The target is a PilZ domain-containing protein.

Target sequence: MIEKRAAQRHRVFKGGTITFESSGISCTVRNMSAGGAAIDLDTPVTLPQSFTLSIARDDFVRNCRTVWRSDKRVGLAFVQ

Starting nanobody, numbered sequentially along the chain: QVQLVESGGGLVQVGGSLRLSCVVSGSTFRGSFIGWYRQAPGKRREMVADIFSADLTDYAGSVKGRFTISRDNAKKTSYLQMNNVKPEDTGVYYCRLDNGGDYWGQGTQVTVSS

A model of the two together, with the target as the first chain:
Amino acid sequence: MIEKRAAQRHRVFKGGTITFESSGISCTVRNMSAGGAAIDLDTPVTLPQSFTLSIARDDFVRNCRTVWRSDKRVGLAFVQ
Amino acid sequence: QVQLVESGGGLVQVGGSLRLSCVVSGSTFRGSFIGWYRQAPGKRREMVADIFSADLTDYAGSVKGRFTISRDNAKKTSYLQMNNVKPEDTGVYYCRLDNGGDYWGQGTQVTVSS
Repeated sequence: MIEKRAAQRHRVFKGGTITFESSGISCTVRNMSAGGAAIDLDTPVTLPQSFTLSIARDDFVRNCRTVWRSDKRVGLAFVQ
Repeated sequence: QVQLVESGGGLVQVGGSLRLSCVVSGSTFRGSFIGWYRQAPGKRREMVADIFSADLTDYAGSVKGRFTISRDNAKKTSYLQMNNVKPEDTGVYYCRLDNGGDYWGQGTQVTVSS
């Protein structure tokens, strides 16, 4: 039996923006996979349950939800 | 209308090579994850490989070192180069596009014979 495998996260260093309501907040994407990412926020902002991550240089835009948070680092899941 | 069309499947001998192609139309290809999944009879569909860029690829452990995924954004195409194939590589191979939407192709059969 072949086990089901989740996508592995890969270490990256990409500038990104999270967007919710009328706000845009800079972040650094630290790792990334098809299913999610970990980002660092420069400011201690409270995120809503749903928001958008964009990485302009890659033409990447995804709706996201927070999975976990530790200090400035936030784990995200990409959603439909 | 989004379409993913796989091709290149067929019969291949153990230890041989085969190259699969997936052509995407009707949707954004850049800034996407594109991947290959496979399903053997009676088993769940499993990830084989996916790619965002040449420097951001992922492989199932069972195919690492033998399979190579690549993409050509100008042609909206992903390739899966399968080398040193084994009997357990037999199955239907599906292309998946994740660009914020989630789209699948119809699959192409790969059969590894001794």

Every structure and binding outcome here is a prediction, with no experimental measurement behind it.

## Trial 1: S32K and D98E

The starting nanobody is our working design. Its placement on the target is uncertain, so Ser32 in CDR1 and Asp98 in CDR3 have no assignable partners. If we can afford only mutations that improve binding, does the pair S32K and D98E qualify?

Result: It doesn't; predicted binding goes down. The placement stays uncertain, and neither longer, charged side chain can be blamed alone.

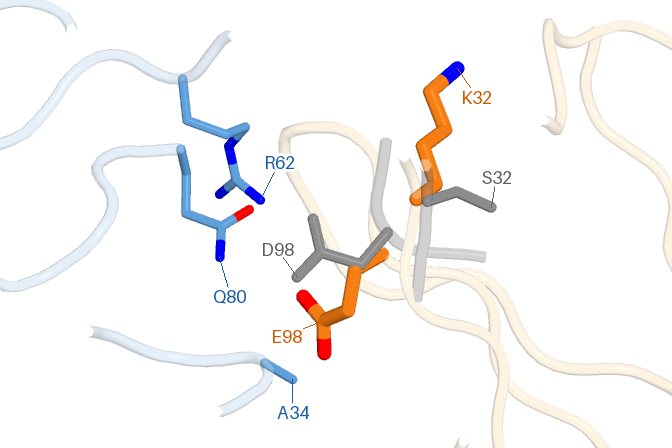
S32K and D98E with target Ala34, Arg62 and Gln80, showing old side chains in gray, new ones in orange and target residues in blue. Only one of the repeated predictions is pictured each time, with dashes for its possible hydrogen bonds; the discussion ignores those that don't recur across predictions.

## Trial 2: F33L

Binder Phe33 in CDR1 also has no dependable contacts. Is F33L, which replaces its ring with a smaller branched side chain, likely to harm binding?

Result: Yes, it is predicted to be harmful. Lost nonpolar surface might matter, but the model is too uncertain to show why.

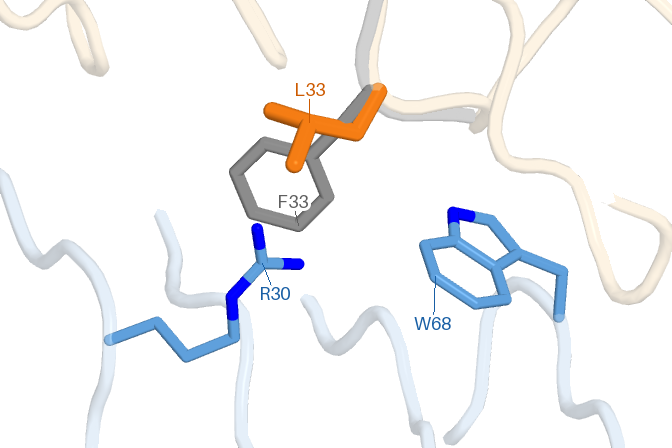
F33L with target Arg30 and Trp68, the old binder laid onto the new pose.

## Trial 3: D58S

D58S removes a negative charge from binder Asp58 in CDR2, whose partners are likewise unknown. Would you estimate that it strengthens, weakens or preserves binding?

Result: It roughly preserves binding, by this estimate. The complex remains ill-defined, and we keep the starting sequence.

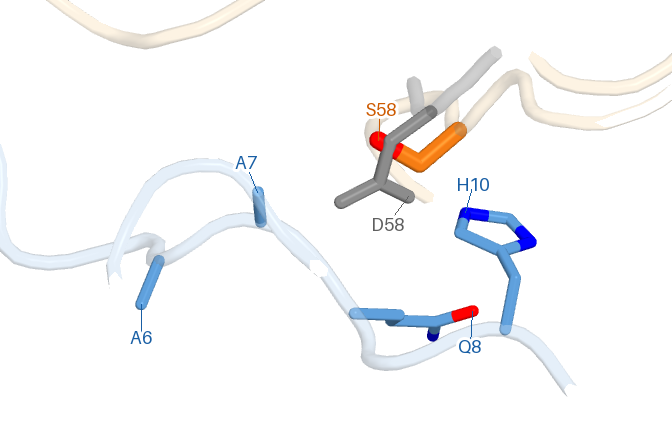
D58S with target Ala6, Ala7, Gln8 and His10.

## Trial 4: S53L

Binder Ser53 is a small, polar CDR2 residue with no established contacts. Is the nanobody a worse binder after S53L?

Result: No, it is predicted to bind better, and S53L enters the working design. The complex now takes a definite shape, with Leu53 against target Met32, Asp58 and Phe60. Burying leucine beside methionine and phenylalanine probably supplies a hydrophobic anchor that serine could not.

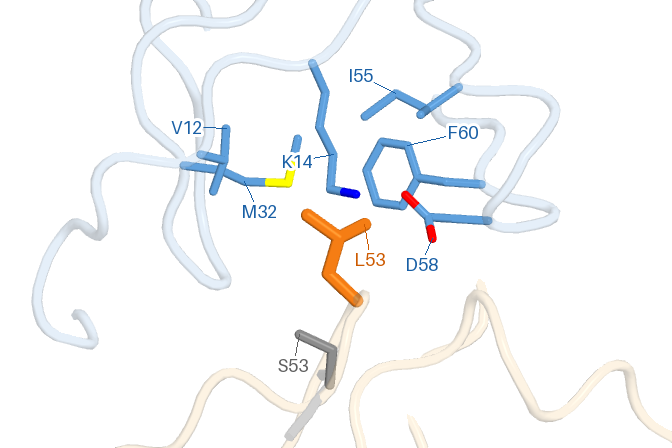
S53L with target Val12, Lys14, Met32, Ile55, Asp58 and Phe60, the old binder laid onto the new pose.

## Trial 5: R30G

Binder Arg30 in CDR1 forms a hydrogen bond to the backbone of target Arg57 and a salt bridge with target Asp59. We need a binder at least as good as the working design. Does R30G clear that bar?

Result: No, its predicted binding falls short, and the placement becomes uncertain again. Glycine has no side chain to reach the acid, and it may also loosen the loop.

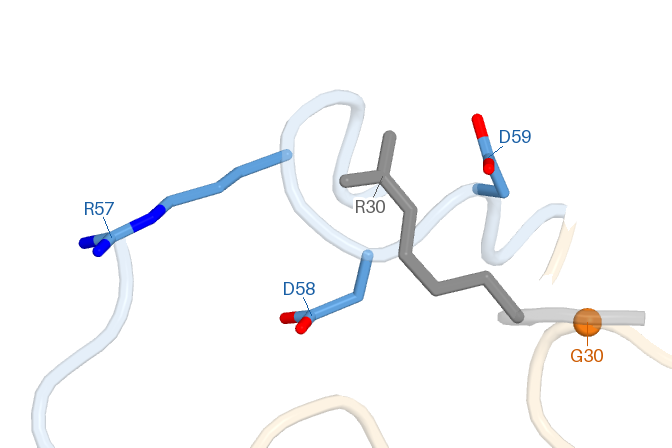
R30G with target Arg57, Asp58 and Asp59.

## Trial 6: F52R

Binder Phe52 in CDR2 rests against target His10, Met32 and Ser33. Does F52R earn a place on a budget reserved for improvements?

Result: It doesn't; predicted binding drops sharply, and no reliable arrangement remains. Arginine probably brings a charge that is costly to bury where a nonpolar ring sat.

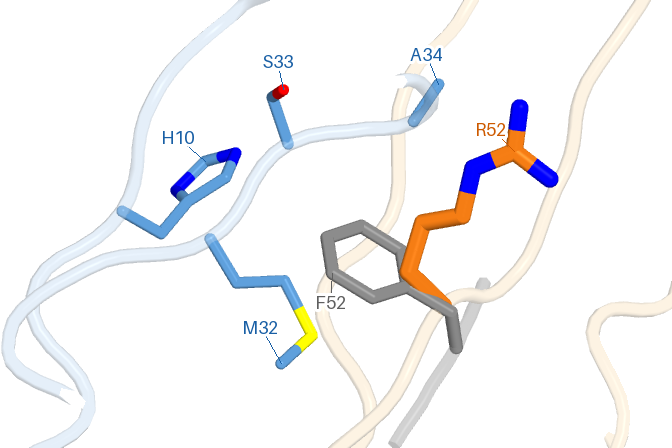
F52R with target His10, Met32, Ser33 and Ala34.

## Trial 7: L53Y

Binder Leu53 lies against target Met32, Asp58 and Phe60. Is enlarging it with L53Y likely to be harmful?

Result: Yes, very harmful in the prediction, which no longer settles on a binding mode. Since both serine and tyrosine do worse than leucine, the site seems to favor a medium-sized nonpolar group.

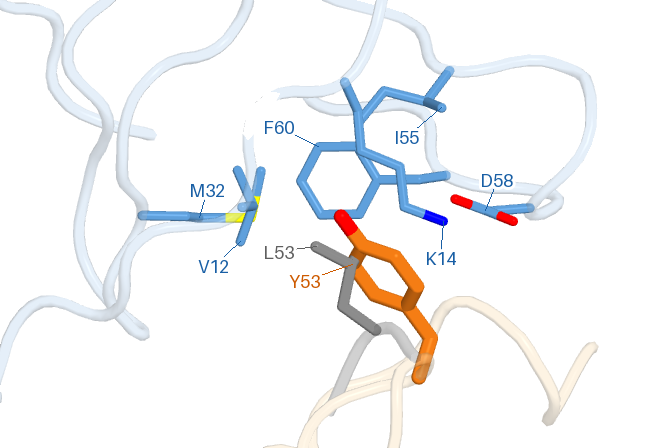
L53Y with target Val12, Lys14, Met32, Ile55, Asp58 and Phe60.

## Trial 8: R30H and L53Y

Binder Arg30 reaches target Arg57 and Asp59, while Leu53 meets target Met32, Asp58 and Phe60. Do R30H and L53Y together strengthen, weaken or preserve binding?

Result: They weaken it greatly, by this estimate, leaving the placement unresolved. Histidine is shorter than arginine and mostly uncharged, but L53Y is already very damaging alone, so we learn little about R30H.

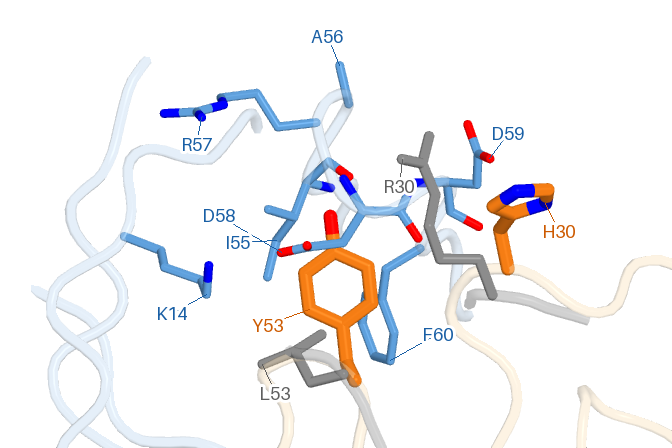
R30H and L53Y with target Lys14 and Ile55 through Phe60, the variant laid onto the earlier design's pose.

## Trial 9: F33D

In the working design, binder Phe33 nestles among target Ser33, Ala34, Phe60 and Arg62. Does F33D make it a worse binder?

Result: Yes, it is predicted to bind far worse, with no dependable fit. Aspartate could in principle pair with Arg62, but losing the ring and burying a charge probably cost more. The earlier setback with leucine also suggests that this position favors a large nonpolar surface.

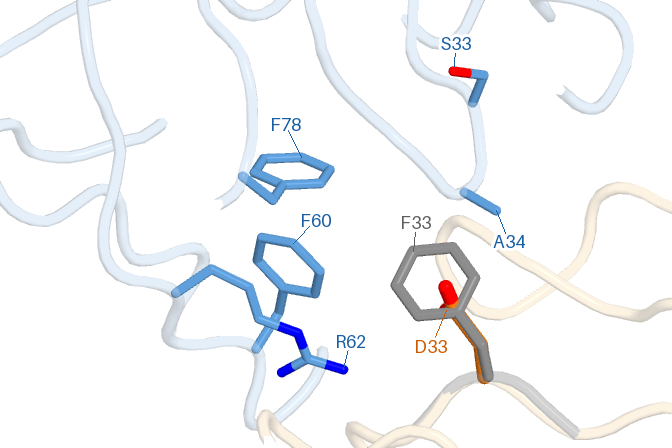
F33D with target Ser33, Ala34, Phe60, Arg62 and Phe78, the variant laid onto the earlier design's pose.

## Trial 10: D50E

Binder Asp50 in CDR2 makes no consistent contact with the target. Is the D50E variant, with its longer acid, at least as good as the working design?

Result: Yes, it about matches it in predicted binding, though it is not carried forward. Glu50 just grazes target Ala34. Elsewhere, binder Arg44 meets target Met1, while binder Asp58 loses a hydrogen bond to target His10. These small changes may offset each other.

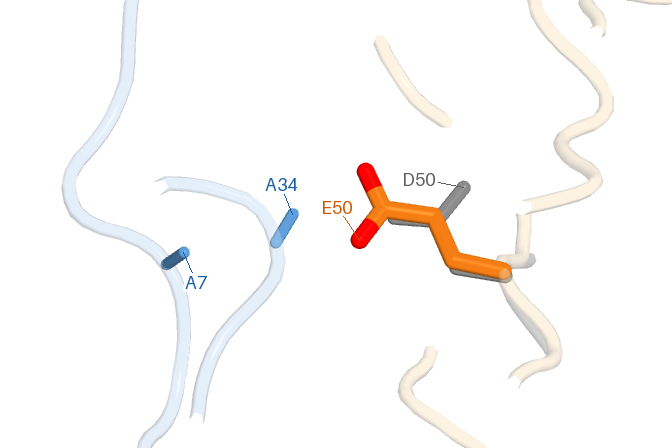
D50E with target Ala7 and Ala34.

## Trial 11: F52L

We return to binder Phe52, in contact with target His10, Met32 and Ser33. If only gains are worth paying for, does F52L qualify?

Result: It qualifies; predicted binding rises greatly, and F52L joins the working design. Leu52 sits against target Ser33 and Ala34. Binder Arg30 gains contact with target Asp58, and binder Arg45, in the framework, makes a backbone-to-backbone hydrogen bond with target Glu3. Leucine stays nonpolar, unlike arginine, and its smaller size may let the whole nanobody seat more closely.

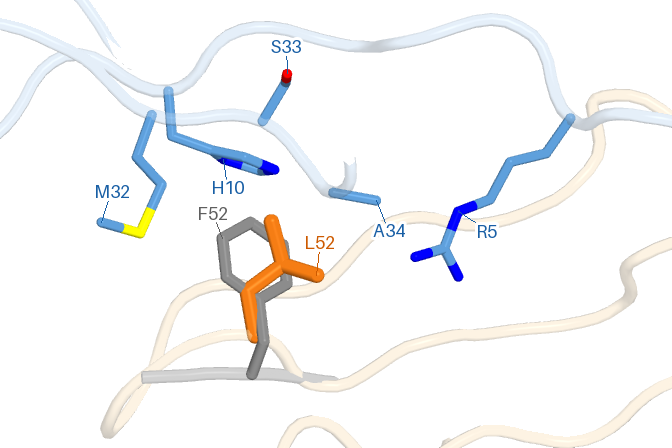
F52L with target Arg5, His10, Met32, Ser33 and Ala34.

## Trial 12: L52Y and R96E

Binder Leu52 touches target Ser33 and Ala34, whereas Arg96 in CDR3 has no lasting partner on the target. Is combining L52Y with R96E likely to do harm?

Result: Yes, severe harm is predicted, and the binding mode becomes unclear. Tyrosine may restore unwelcome bulk at position 52, or the charge reversal may disturb CDR3. This trial cannot separate the two.

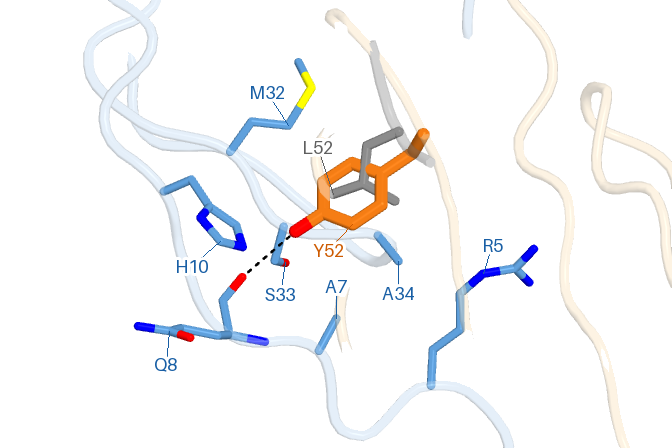
L52Y with target Arg5, Ala7, Gln8, His10, Met32, Ser33 and Ala34.

## Trial 13: G31K and G101Q

Binder Gly31 in CDR1 skims target Asp58, Asp59, Phe60 and Arg62, and Gly101 in CDR3 brushes target Gln80. What is your estimate for G31K with G101Q: stronger, weaker or unchanged binding?

Result: Much weaker, by this estimate, and the model cannot place the binder reliably. Nearby acids might seem to invite lysine, but glycine allows close approach and unusual backbone angles. Either new side chain could spoil that.

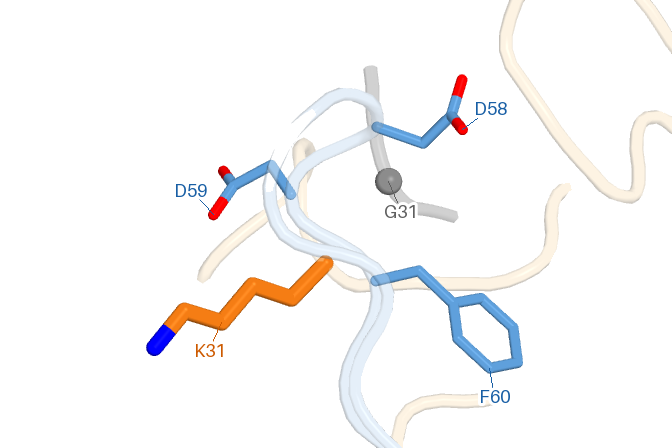
G31K with target Asp58, Asp59 and Phe60.

## Trial 14: G100W

Binder Gly100 in CDR3 makes only light contact with target Arg62 and Gln80. Do we have a worse binder after G100W?

Result: Yes, a far worse one in the prediction. Trp100 finds target Val61 and Asn63, but binder Asp98 loses its salt bridge with target Arg62. The bulky ring probably shifts the loop, buying new contact at the expense of a more valuable charge pair.

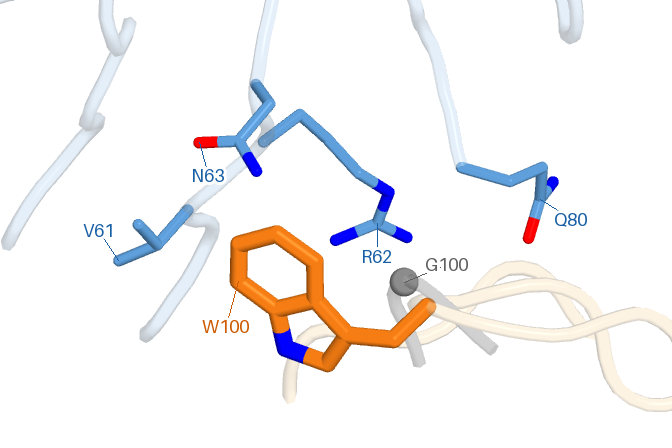
G100W with target Val61, Arg62, Asn63 and Gln80.

## Trial 15: D58S

With Leu52 and Leu53 in place, binder Asp58 lies against target Gln8 and His10 and hydrogen-bonds to the histidine. Does D58S in this setting meet the bar set by the working design?

Result: Yes, and it far surpasses it in predicted binding, so we keep D58S. Ser58 hydrogen-bonds to both Gln8 and His10 and stays snug against Gln8. A small neutral hydroxyl is probably easier to bury here than a carboxylate. The same mutation made little difference in trial 3, perhaps because there was no settled interface for it to improve.

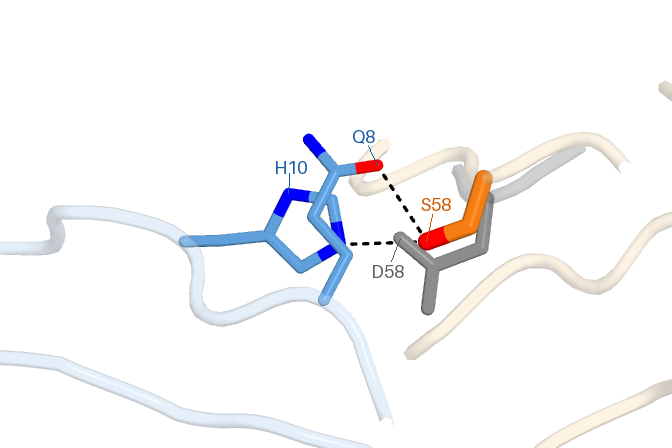
D58S with target Gln8 and His10.

## Trial 16: R30E

Binder Arg30 hydrogen-bonds to the backbone of target Arg57 and leans on target Asp58. With room in the budget only for better binders, does R30E make the cut?

Result: It doesn't; predicted binding falls steeply, and the placement becomes unreliable. Glutamate likely faces repulsion from target Asp58 and Asp59, and its side chain cannot donate arginine's hydrogen bond. That fits a cost greater than simply removing the side chain with glycine.

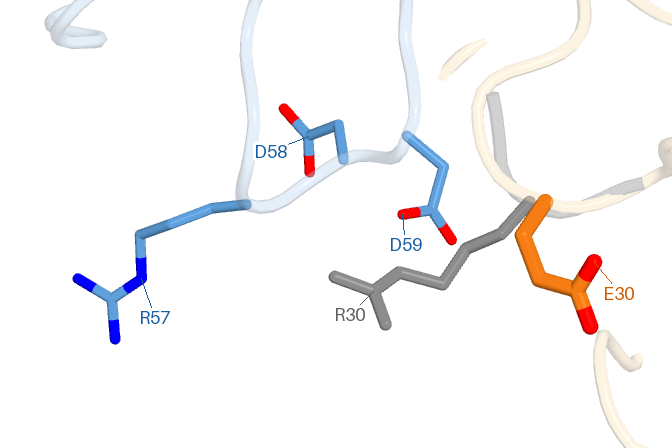
R30E with target Arg57, Asp58 and Asp59, the variant laid onto the earlier design's pose.

## Trial 17: L56A

Binder Leu56 in CDR2 covers target His10 and Val12. Is trimming it with L56A likely to hurt binding?

Result: Yes, it is expected to hurt. Ala56 keeps His10 but no longer reaches Val12, and binder Leu53 loses a contact with target Lys14. Leu56 thus appears both to supply hydrophobic contact and to help position its neighbor.

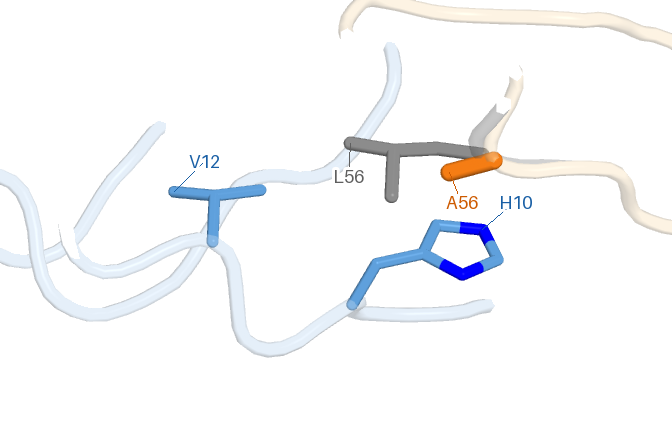
L56A with target His10 and Val12.

## Trial 18: I34V and A54E

Neither binder Ile34 in CDR1 nor Ala54 in CDR2 touches the target consistently. Would I34V with A54E strengthen, weaken or preserve binding?

Result: The pair strengthens it, by this estimate, and both enter the working design. Val34 still has no regular target contact, and Glu54 only brushes target Asp58, a like charge. The contacts do not explain the gain, and neither mutation can take the credit alone.

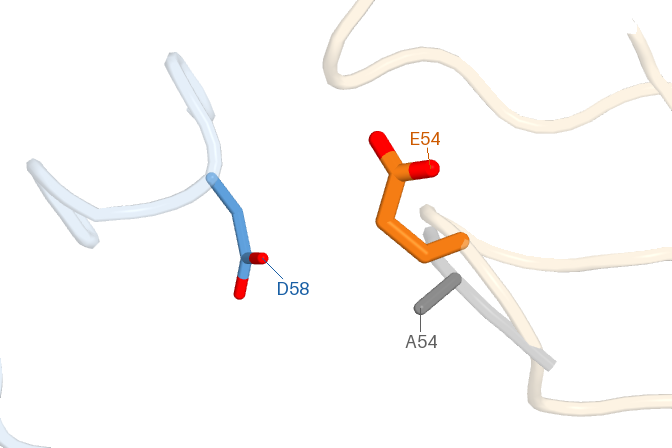
A54E with target Asp58.

## Trial 19: S32N

Binder Ser32 in CDR1 lightly touches target Arg62. Does S32N leave us with a worse binder than the working design?

Result: Yes, it is predicted to bind worse, so serine stays. Asn32 makes the same faint contact, while binder Arg44 and Arg45 gain contacts with target Met1, the latter a backbone hydrogen bond. Nothing in these contacts accounts for the decline.

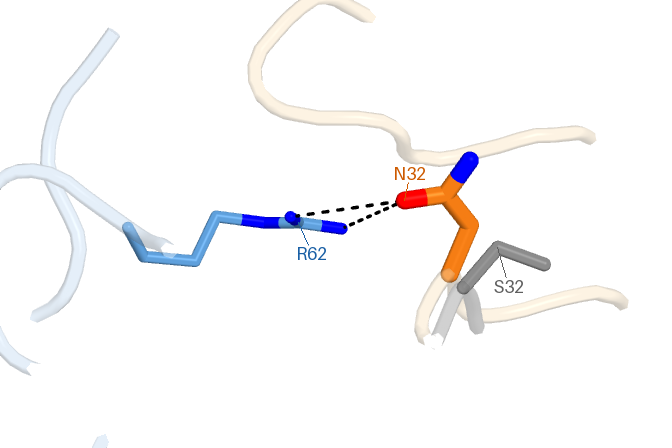
S32N with target Arg62.

## What this target wants

The best design carries I34V, F52L, S53L, A54E and D58S. It is predicted to bind far better than the starting nanobody, with a well-defined interface.

Final sequence: QVQLVESGGGLVQVGGSLRLSCVVSGSTFRGSFVGWYRQAPGKRREMVADILLEDLTSYAGSVKGRFTISRDNAKKTSYLQMNNVKPEDTGVYYCRLDNGGDYWGQGTQVTVSS

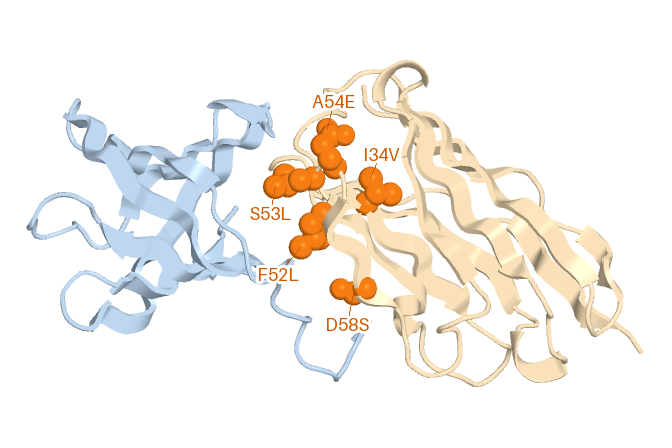
The whole final complex, with the target pale blue, the binder pale orange and side chains that differ from the start as orange spheres.

The predictions favor a nonpolar center with carefully sized side chains. Binder Phe33 lays its ring against target Met32, Ala34, Phe60 and Phe78. Three binder leucines complete the center: Leu52 on target Ser33 and Ala34, Leu53 on target Lys14, Met32, Asp58 and Phe60, and Leu56 on target His10 and Val12.

Around it, they favor matched polar partners. Binder Arg30 offers a positive charge to target Asp59 and a hydrogen bond to the Arg57 backbone, while binder Gly31 bonds backbone to backbone with target Asp58. Binder Asp98 pairs with target Arg62, and small, neutral Ser58 hydrogen-bonds to target Gln8 and His10. Framework Arg45 and Trp104 also touch target Ile2, though their value is untested.

The predictions argue against aspartate at binder position 33, arginine at 52, aromatic bulk at 52, 53 or 100, shrinking Leu56, and removing or reversing the charge of Arg30. Added contacts alone are a poor guide: the favored side chains fit their own site while preserving the interactions around it.